# Redesigning a nanobody against an actinomycete acyl carrier protein, edit by edit

The target is a polyketide biosynthesis acyl carrier protein from Actinomycetes, possibly one domain of a longer chain.

Target sequence: MNQVEQAVRAAIVEILPDLPAAEITRDKSLRDLGADSVDRVEIISLLLHRLERAEPISNFAHIPDIGALIEHLSRGNS

Starting nanobody: DVQLQASGGGSVQAGGSLRLSCVASQNILIFLTLGWYRQVPGSQRERVALIFGSSISYAGSVEGRFTISRDNAKNSIYLQMNNLKPEDSAVYYCRAARFGVYWGQGTQVTVSS

Predicted starting complex, target first:
Amino acid sequence: MNQVEQAVRAAIVEILPDLPAAEITRDKSLRDLGADSVDRVEIISLLLHRLERAEPISNFAHIPDIGALIEHLSRGNS
Amino acid sequence: DVQLQASGGGSVQAGGSLRLSCVASQNILIFLTLGWYRQVPGSQRERVALIFGSSISYAGSVEGRFTISRDNAKNSIYLQMNNLKPEDSAVYYCRAARFGVYWGQGTQVTVSS
């Protein structure tokens, strides 16, 4: 599991601590996992900080699932 | 490293009031979210009140009875709880988040009927 995927999974579990880690699959959205709009902003803010990325949260509005999130964050800075 | 110190819990009769306080070890203006959560044993933590930037929101069960506020000069957030009901009995936690999630140690609120 690469560094980005590890960071994504850790941020989700930190914000949604009752979520079983096995439920986090690439084909699910954060909404599918039970994240409300505040949860999603918190998760993305943690990820941007921990991965040292300087991009607006609005860039994530169109990302449909965790797989796409990992791919976006795995590319270099945009 | 951020530390949150919660206080103000206690026992009160139904219909009474309590005010919870939470003091942060760092400037609370750096956080994206500041809030109060509560937990009854055996249940998940429930978000009770939230400051998100300039917006404030409440759980439906407490809206109109609870008020969250902040005092930036004292690095503190508060929860004013009025018209308390037995179902409000729980451990209350303050929480702050942006570049990490930080929890206070919890303070017990017990409302007797």
């Amino acid at each position: 599991m690469n560094q980005v995927e590890q960071a994504v999974r850790a941020a989700i579990v930190e914000i949604l601590p009752d979520l079983p880690a096995a439920e986090i699959t690439r084909d699910k959205s954060l909404r599918d996992l039970g994240a409300d709009s505040v949860d999603r902003v918190e998760i993305i803010s943690l990820l941007l900080h921990r991965l040292e990325r300087a991009e607006p949260i609005s860039n994530f509005a169109h990302i449909p699932d965790i797989g796409a999130l990992i791919e976006h964050l795995s590319r270099g800075n945009s | 490293d951020v530390q949150l110190q919660a206080s103000g819990g206690g026992s009160v009769q139904a219909g009474g009031s309590l005010r919870l306080s939470c003091v942060a070890s760092q400037n609370i203006l750096i956080f994206l979210t500041l809030g109060w959560y509560r937990q009854v044993p055996g249940s998940q933590r429930e978000r009770v009140a939230l400051i998100f930037g300039s917006s404030i929101s409440y759980a439906g069960s407490v809206e109109g009875r609870f008020t969250i506020s902040r005092d930036n000069a004292k690095n503190s957030i508060y929860l004013q709880m009025n018209n308390l009901k037995p179902e409000d009995s729980a451990v209350y936690y303050c929480r702050a988040a942006r570049f990490g999630v930080y929890w206070g140690q919890g303070t017990q609120v017990t409302v007797s009927s």

Every structure and every binding outcome below is computed, not measured in a laboratory. Residues are numbered sequentially along each chain.

1. Is p.Leu32Arg + p.Leu50Ser a favourable change for binding the target? In the starting design, the binder's Leu32, in CDR1, lies lightly against the target's Val41 and Ser45, while Leu50, in CDR2, packs against Val38. The prediction is no, unfavourable, and the starting design remains the running best. The model gives no reliable placement for either new side chain. Both edits swap a greasy residue for a polar or charged one beside a partly greasy surface, which may be the problem, but the pair can't be separated.

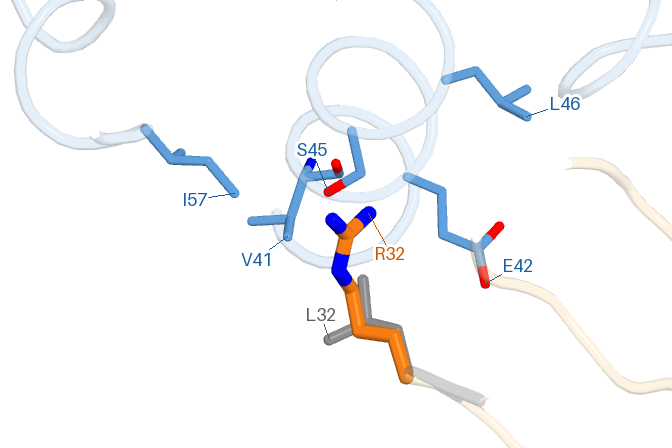
Close-up of p.Leu32Arg laid onto the earlier design's pose, with the old side chain in gray, the new one in orange and the target's Val41, Glu42, Ser45, Leu46 and Ile57 in blue. Each close-up shows one of several predicted models, with close polar atoms joined by dashes; the text goes by what most predictions agree on, which may be fewer bonds.

2. Is p.Arg95His + p.Gly100Asn expected to keep, gain or lose binding? Both positions are in CDR3. Arg95 forms a salt bridge with the target's Glu42, and Gly100 sits close to Glu14 and Leu46 with only slight contact. The candidate is predicted to lose binding, so the running best is unchanged. The new contacts can't be read with confidence. Histidine carries a full positive charge less reliably than arginine, so a weaker pairing with Glu42 is a fair inference, though Asn100 may share the blame.

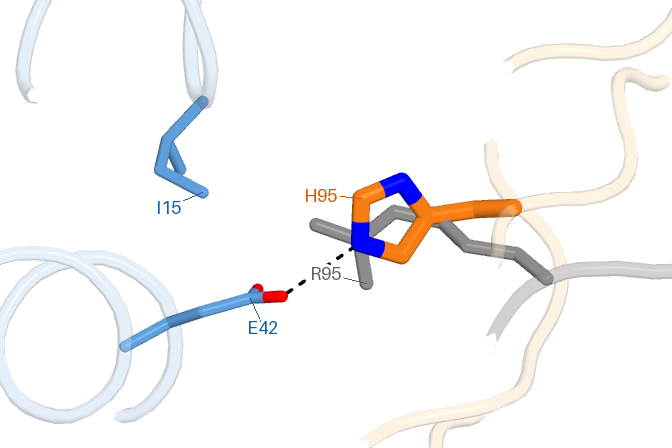
Close-up of p.Arg95His, with the target's Ile15 and Glu42.

3. How does p.Leu32Phe + p.Phe99Ile rate as a modification? Leu32 still makes its light contact with the target's Val41 and Ser45, and Phe99, in CDR3, packs on His49. The rating is harmful, most likely, and by a large margin, so neither edit is kept. No dependable pose emerges for the new side chains. Isoleucine lacks the aromatic ring that phenylalanine sets against His49, which may contribute, but the larger residue at position 32 arrives at the same time.

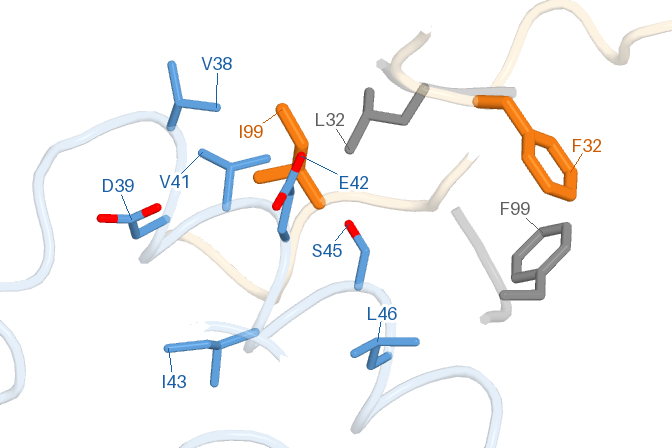
Close-up of p.Leu32Phe + p.Phe99Ile laid onto the earlier design's pose, with the target's Val38, Asp39, Val41, Glu42, Ile43, Ser45 and Leu46.

4. Would p.Ala97Leu destabilise the complex? Ala97, in CDR3, makes only marginal contact with the target's Glu42. The answer is no: the complex is likely stabilised, and this candidate becomes the running best, carrying Leu97 forward. The new side chain packs on Glu42 and Leu46, and the backbone of Phe99 gains a hydrogen bond to Arg50. The likely reason is that leucine is large and greasy enough to cover Leu46, where alanine is too short.

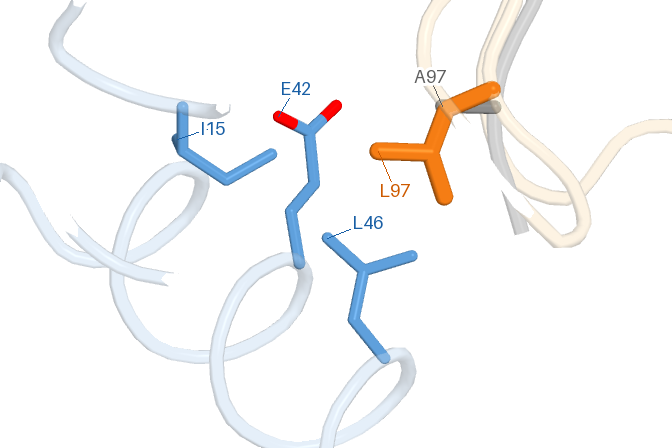
Close-up of p.Ala97Leu, with the target's Ile15, Glu42 and Leu46.

5. Is p.Val101Pro a good change near the end of CDR3? Val101 packs on the target's Glu14 and also holds it through a backbone hydrogen bond. The prediction is unfavourable, and Val101 stays. Pro101 still packs on Glu14, but the backbone hydrogen bond is gone. Proline's ring restricts its backbone, so losing that bond is the probable cause.

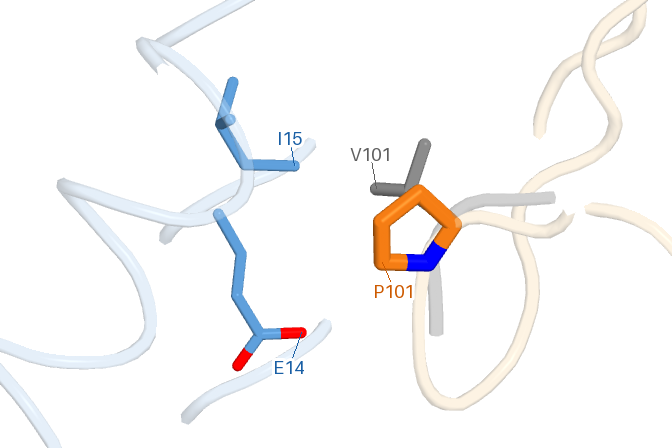
Close-up of p.Val101Pro, with the target's Glu14 and Ile15.

6. Does p.Thr33Asn keep, gain or lose binding? Thr33, in CDR1, both packs on the target's Glu42 and hydrogen-bonds to it. The candidate is likely to lose binding, and the running best keeps its threonine. Asn33 preserves both contacts with Glu42, so the direct interaction doesn't explain the result. What disappears is nearby: the binder's Phe52 no longer packs on Val41. The slightly larger asparagine may disturb its surroundings.

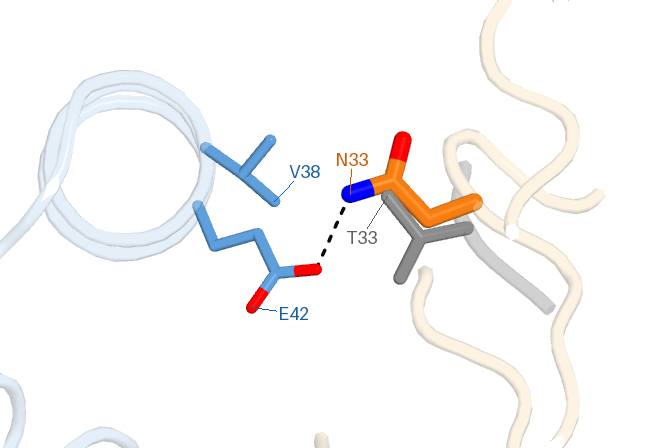
Close-up of p.Thr33Asn, with the target's Val38 and Glu42.

7. How does p.Phe52Val rate? Phe52, in CDR2, packs on the target's Val41. The edit is most likely harmful, and Phe52 is retained. The shorter Val52 packs on Val38 instead, so one greasy contact replaces another. The inference is that, in this version of the binder, the contact given up at Val41 is worth more than the one gained.

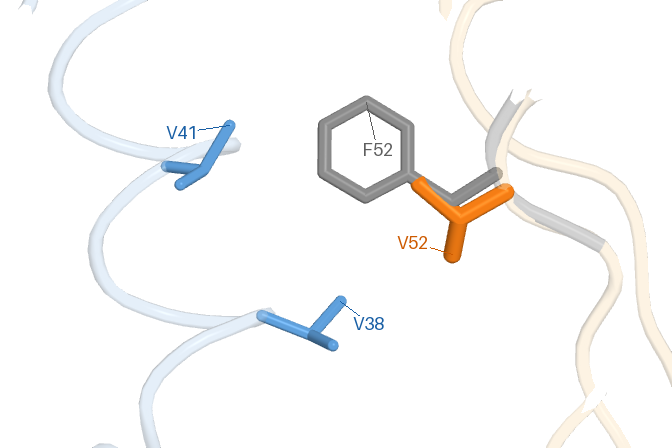
Close-up of p.Phe52Val, with the target's Val38 and Val41.

8. Would p.Leu97Glu + p.Gly100Pro destabilise the complex? Leu97 packs on the target's Glu42 and Leu46, and Gly100 makes slight contact with Glu14, Leu46 and Arg50. Yes, the complex is likely destabilised, and strongly, so the running best stands. The model commits to no pose for the altered loop. Glutamate would bring a negative charge towards the negative Glu42, a plausible source of repulsion, while proline could stiffen the loop. The two effects can't be told apart here.

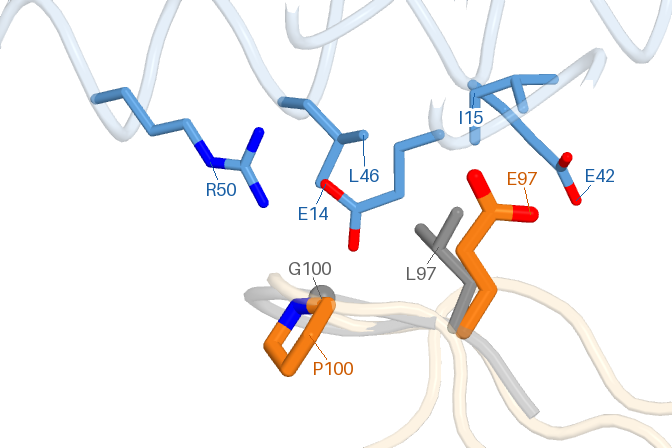
Close-up of p.Leu97Glu + p.Gly100Pro laid onto the earlier design's pose, with the target's Glu14, Ile15, Glu42, Leu46 and Arg50.

9. Is p.Phe99Trp + p.Gly100Ser favourable? Phe99 packs on the target's His49 and makes a backbone hydrogen bond to Arg50. Gly100 still only skims Glu14, Leu46 and Arg50. The prediction is neutral, neither favourable nor harmful, and the pair isn't carried forward. Trp99 and Ser100 reproduce the old contacts, and the binder's Leu32 now packs on Glu42. With one aromatic ring replacing another and the contacts nearly unchanged, a flat result is unsurprising.

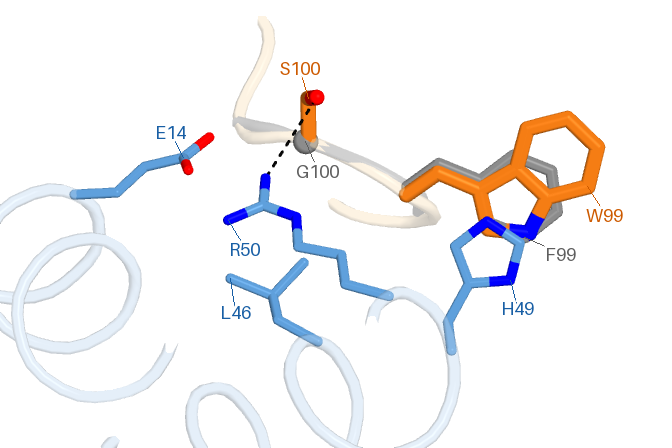
Close-up of p.Phe99Trp + p.Gly100Ser, with the target's Glu14, Leu46, His49 and Arg50.

10. Is p.Arg98Tyr expected to keep, gain or lose binding? Arg98, in CDR3, has little more than a glancing contact with the target's Leu46. The candidate is likely to gain binding, by a large margin, and Tyr98 joins Leu97 in the new running best. Tyr98 packs on His49. Leu32 now packs on Ser45 and His49, and Gln44, in the framework, hydrogen-bonds to Asp18. In exchange, Leu50 and Phe52 loosen their packing on Val38 and Val41. An aromatic ring suited to lying against His49 is the likeliest reason.

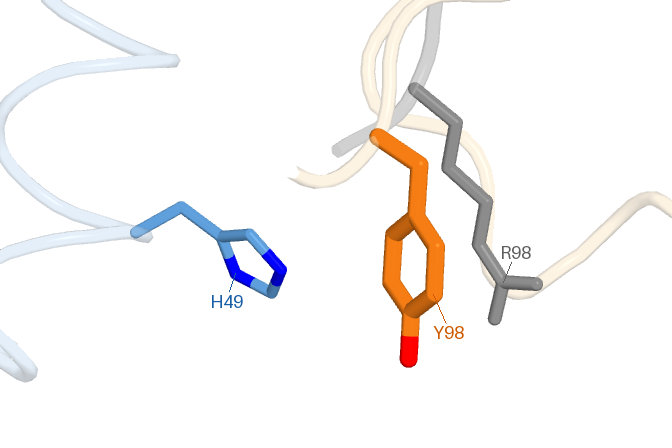
Close-up of p.Arg98Tyr, with the target's His49.

11. How does p.Thr33Asn + p.Leu97Thr rate in this new setting? Thr33 packs on and hydrogen-bonds to the target's Glu42, while Leu97 now packs on Ile15, Glu42 and Leu46. The pair is most likely harmful, and severely so, leaving the running best as it was. Neither replacement settles into a trustworthy pose. Threonine is smaller and more polar than leucine, so it probably covers Ile15 and Leu46 less well, but Asn33 may add to the damage.

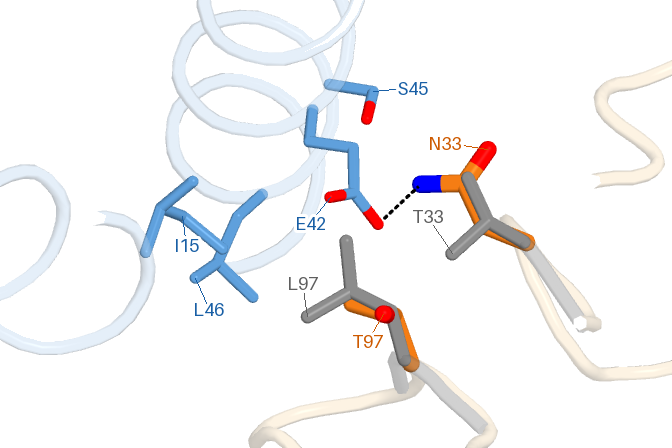
Close-up of p.Thr33Asn + p.Leu97Thr, with the target's Ile15, Glu42, Ser45 and Leu46.

12. Would p.Thr33His destabilise the complex? Thr33 has the same two contacts with the target's Glu42 as before. Yes, the complex is likely destabilised, by a wide margin, and the threonine stays. His33 still packs on Glu42 and hydrogen-bonds to it, but Leu97 loses its packing on Ile15. Histidine is much bulkier than threonine, so it may push the neighbouring contacts out of place.

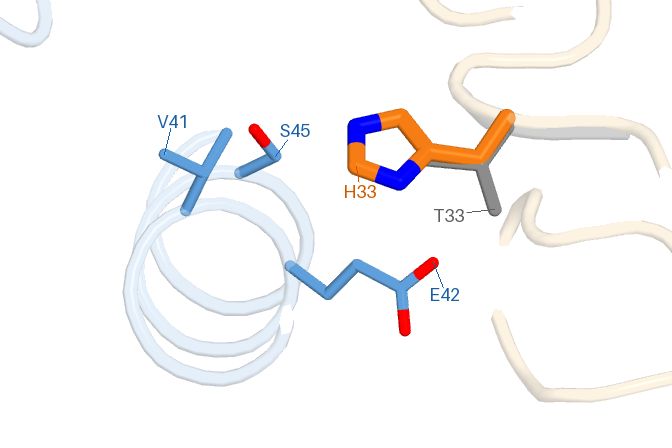
Close-up of p.Thr33His, with the target's Val41, Glu42 and Ser45.

13. Is p.Phe52Ile + p.Phe99Trp a favourable combination? Phe52 by this stage has only a faint contact with the target's Val41. Phe99 packs on His49 and Arg50, with its backbone hydrogen bond to Arg50. The prediction is favourable, and both edits enter the running best. Ile52 packs on Val38, and Trp99 keeps all of Phe99's contacts, while Gln44 gives up its packing on Asp18. Ile52's new greasy contact may help, particularly as Phe52 had little left to lose, but the pair doesn't show which edit matters more.

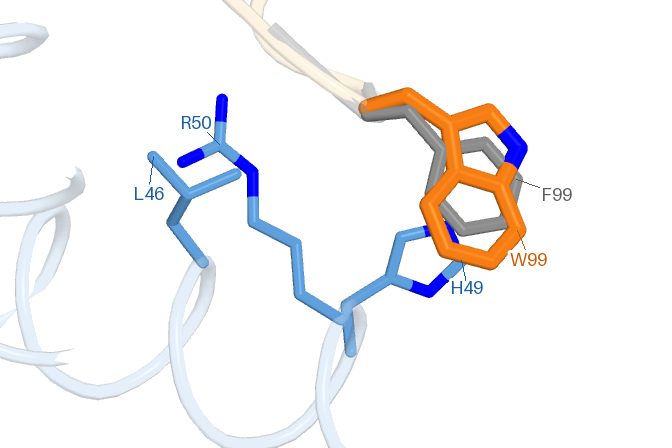
Close-up of p.Phe99Trp, with the target's Leu46, His49 and Arg50.

14. Does p.Leu50Glu + p.Ser57Arg keep, gain or lose binding? Both residues are in CDR2. Leu50 sits at the fringe of the target's Val38 and Glu42, and Ser57 just reaches Val38. The candidate is likely to lose binding, so neither edit is adopted. Arg57 does pack on Val38, but Glu50 places a negative charge close to the negative Glu42. That repulsion is the likely cost, although Arg57 isn't tested alone.

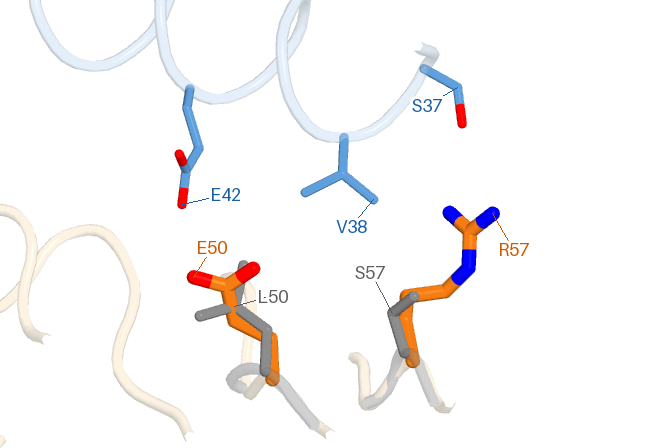
Close-up of p.Leu50Glu + p.Ser57Arg, with the target's Ser37, Val38 and Glu42.

15. How does p.Leu97Phe rate? Leu97 packs on the target's Ile15, Glu42 and Leu46. The edit is most likely harmful, with a large predicted drop, and Leu97 remains. Phe97 keeps those three contacts and adds Ser45. Elsewhere, Leu32 loses its packing on Ser45 and His49, and Gln44 swaps its hydrogen bond to Asp18 for simple packing. Arg45's backbone gains a hydrogen bond to Asp18, and Leu50 packs on Val38. Phenylalanine's extra bulk probably displaces Leu32, so more contact at one position doesn't mean a better interface.

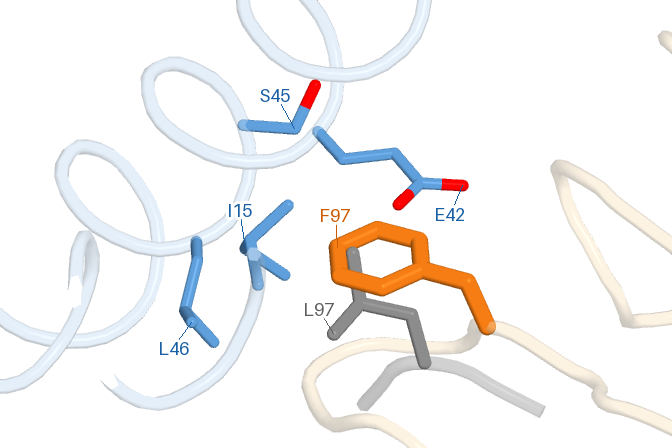
Close-up of p.Leu97Phe, with the target's Ile15, Glu42, Ser45 and Leu46.

16. Would p.Trp99Gln destabilise the complex? Trp99 packs on the target's His49 and Arg50 and makes a backbone hydrogen bond to Arg50. Yes, the complex is likely destabilised, and the running best is unchanged. Gln99 keeps the backbone bond and the packing on His49 but loses the packing on Arg50. A smaller, polar side chain without an aromatic ring probably covers this patch less well.

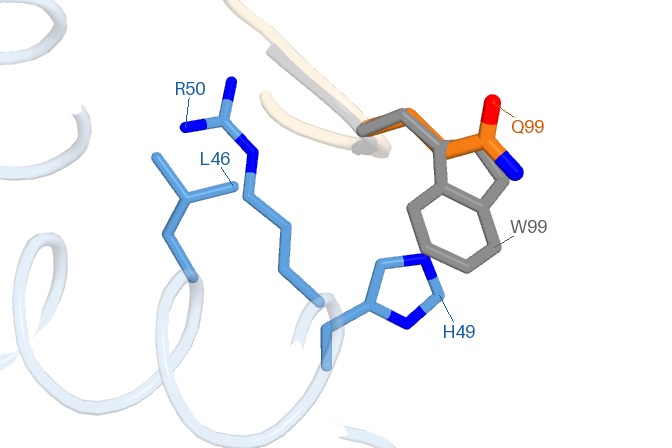
Close-up of p.Trp99Gln, with the target's Leu46, His49 and Arg50.

The overall best is therefore the candidate from the thirteenth trial, which carries p.Phe52Ile + p.Ala97Leu + p.Arg98Tyr + p.Phe99Trp and is predicted to bind far better than the starting design.

Final nanobody: DVQLQASGGGSVQAGGSLRLSCVASQNILIFLTLGWYRQVPGSQRERVALIIGSSISYAGSVEGRFTISRDNAKNSIYLQMNNLKPEDSAVYYCRALYWGVYWGQGTQVTVSS

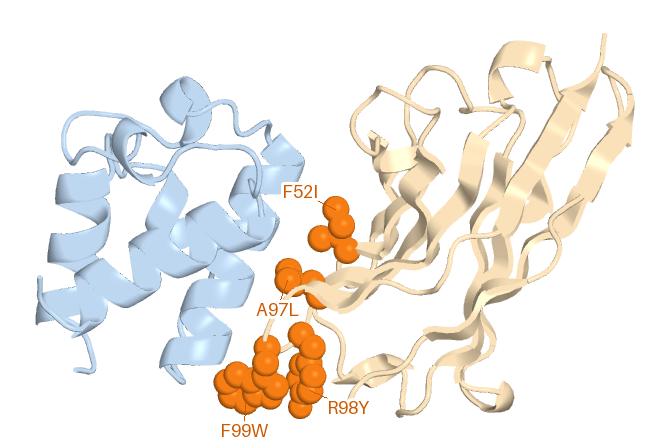
The whole final complex, with the target in pale blue, the binder in pale orange and the side chains that differ from the start shown as orange spheres.

## What this target wants from a binder

The predictions favor a CDR3 that covers the helix surface around Glu42, Leu46, His49 and Arg50. Position 97 wants a mid-sized greasy side chain. Leucine improves on alanine and phenylalanine is too much, while glutamate and threonine fail only in pairs. Position 98 favors tyrosine against His49 over arginine. Position 99 favors an aromatic residue: glutamine is worse than tryptophan, and isoleucine fares badly in a pair. Whether tryptophan beats phenylalanine there remains open. At position 101, keep valine and its backbone hydrogen bond to Glu14, and avoid proline.

In CDR1, position 33 wants a small threonine. Asparagine and histidine both keep the contact with Glu42 and still lose out. Leu32 makes useful greasy contacts, though its replacements were only tried in pairs. In CDR2, isoleucine at position 52 is part of the best design, but its own share is unproven.

Charge deserves care. The target presents Asp36, Asp39 and Glu42, which Arg47 and Arg95 meet with salt bridges. Arg47 was never varied, and Arg95 only alongside another edit, so keeping both is the cautious choice. New negative charge facing Glu42 is best avoided, as the pairs containing Glu50 and Glu97 suggest.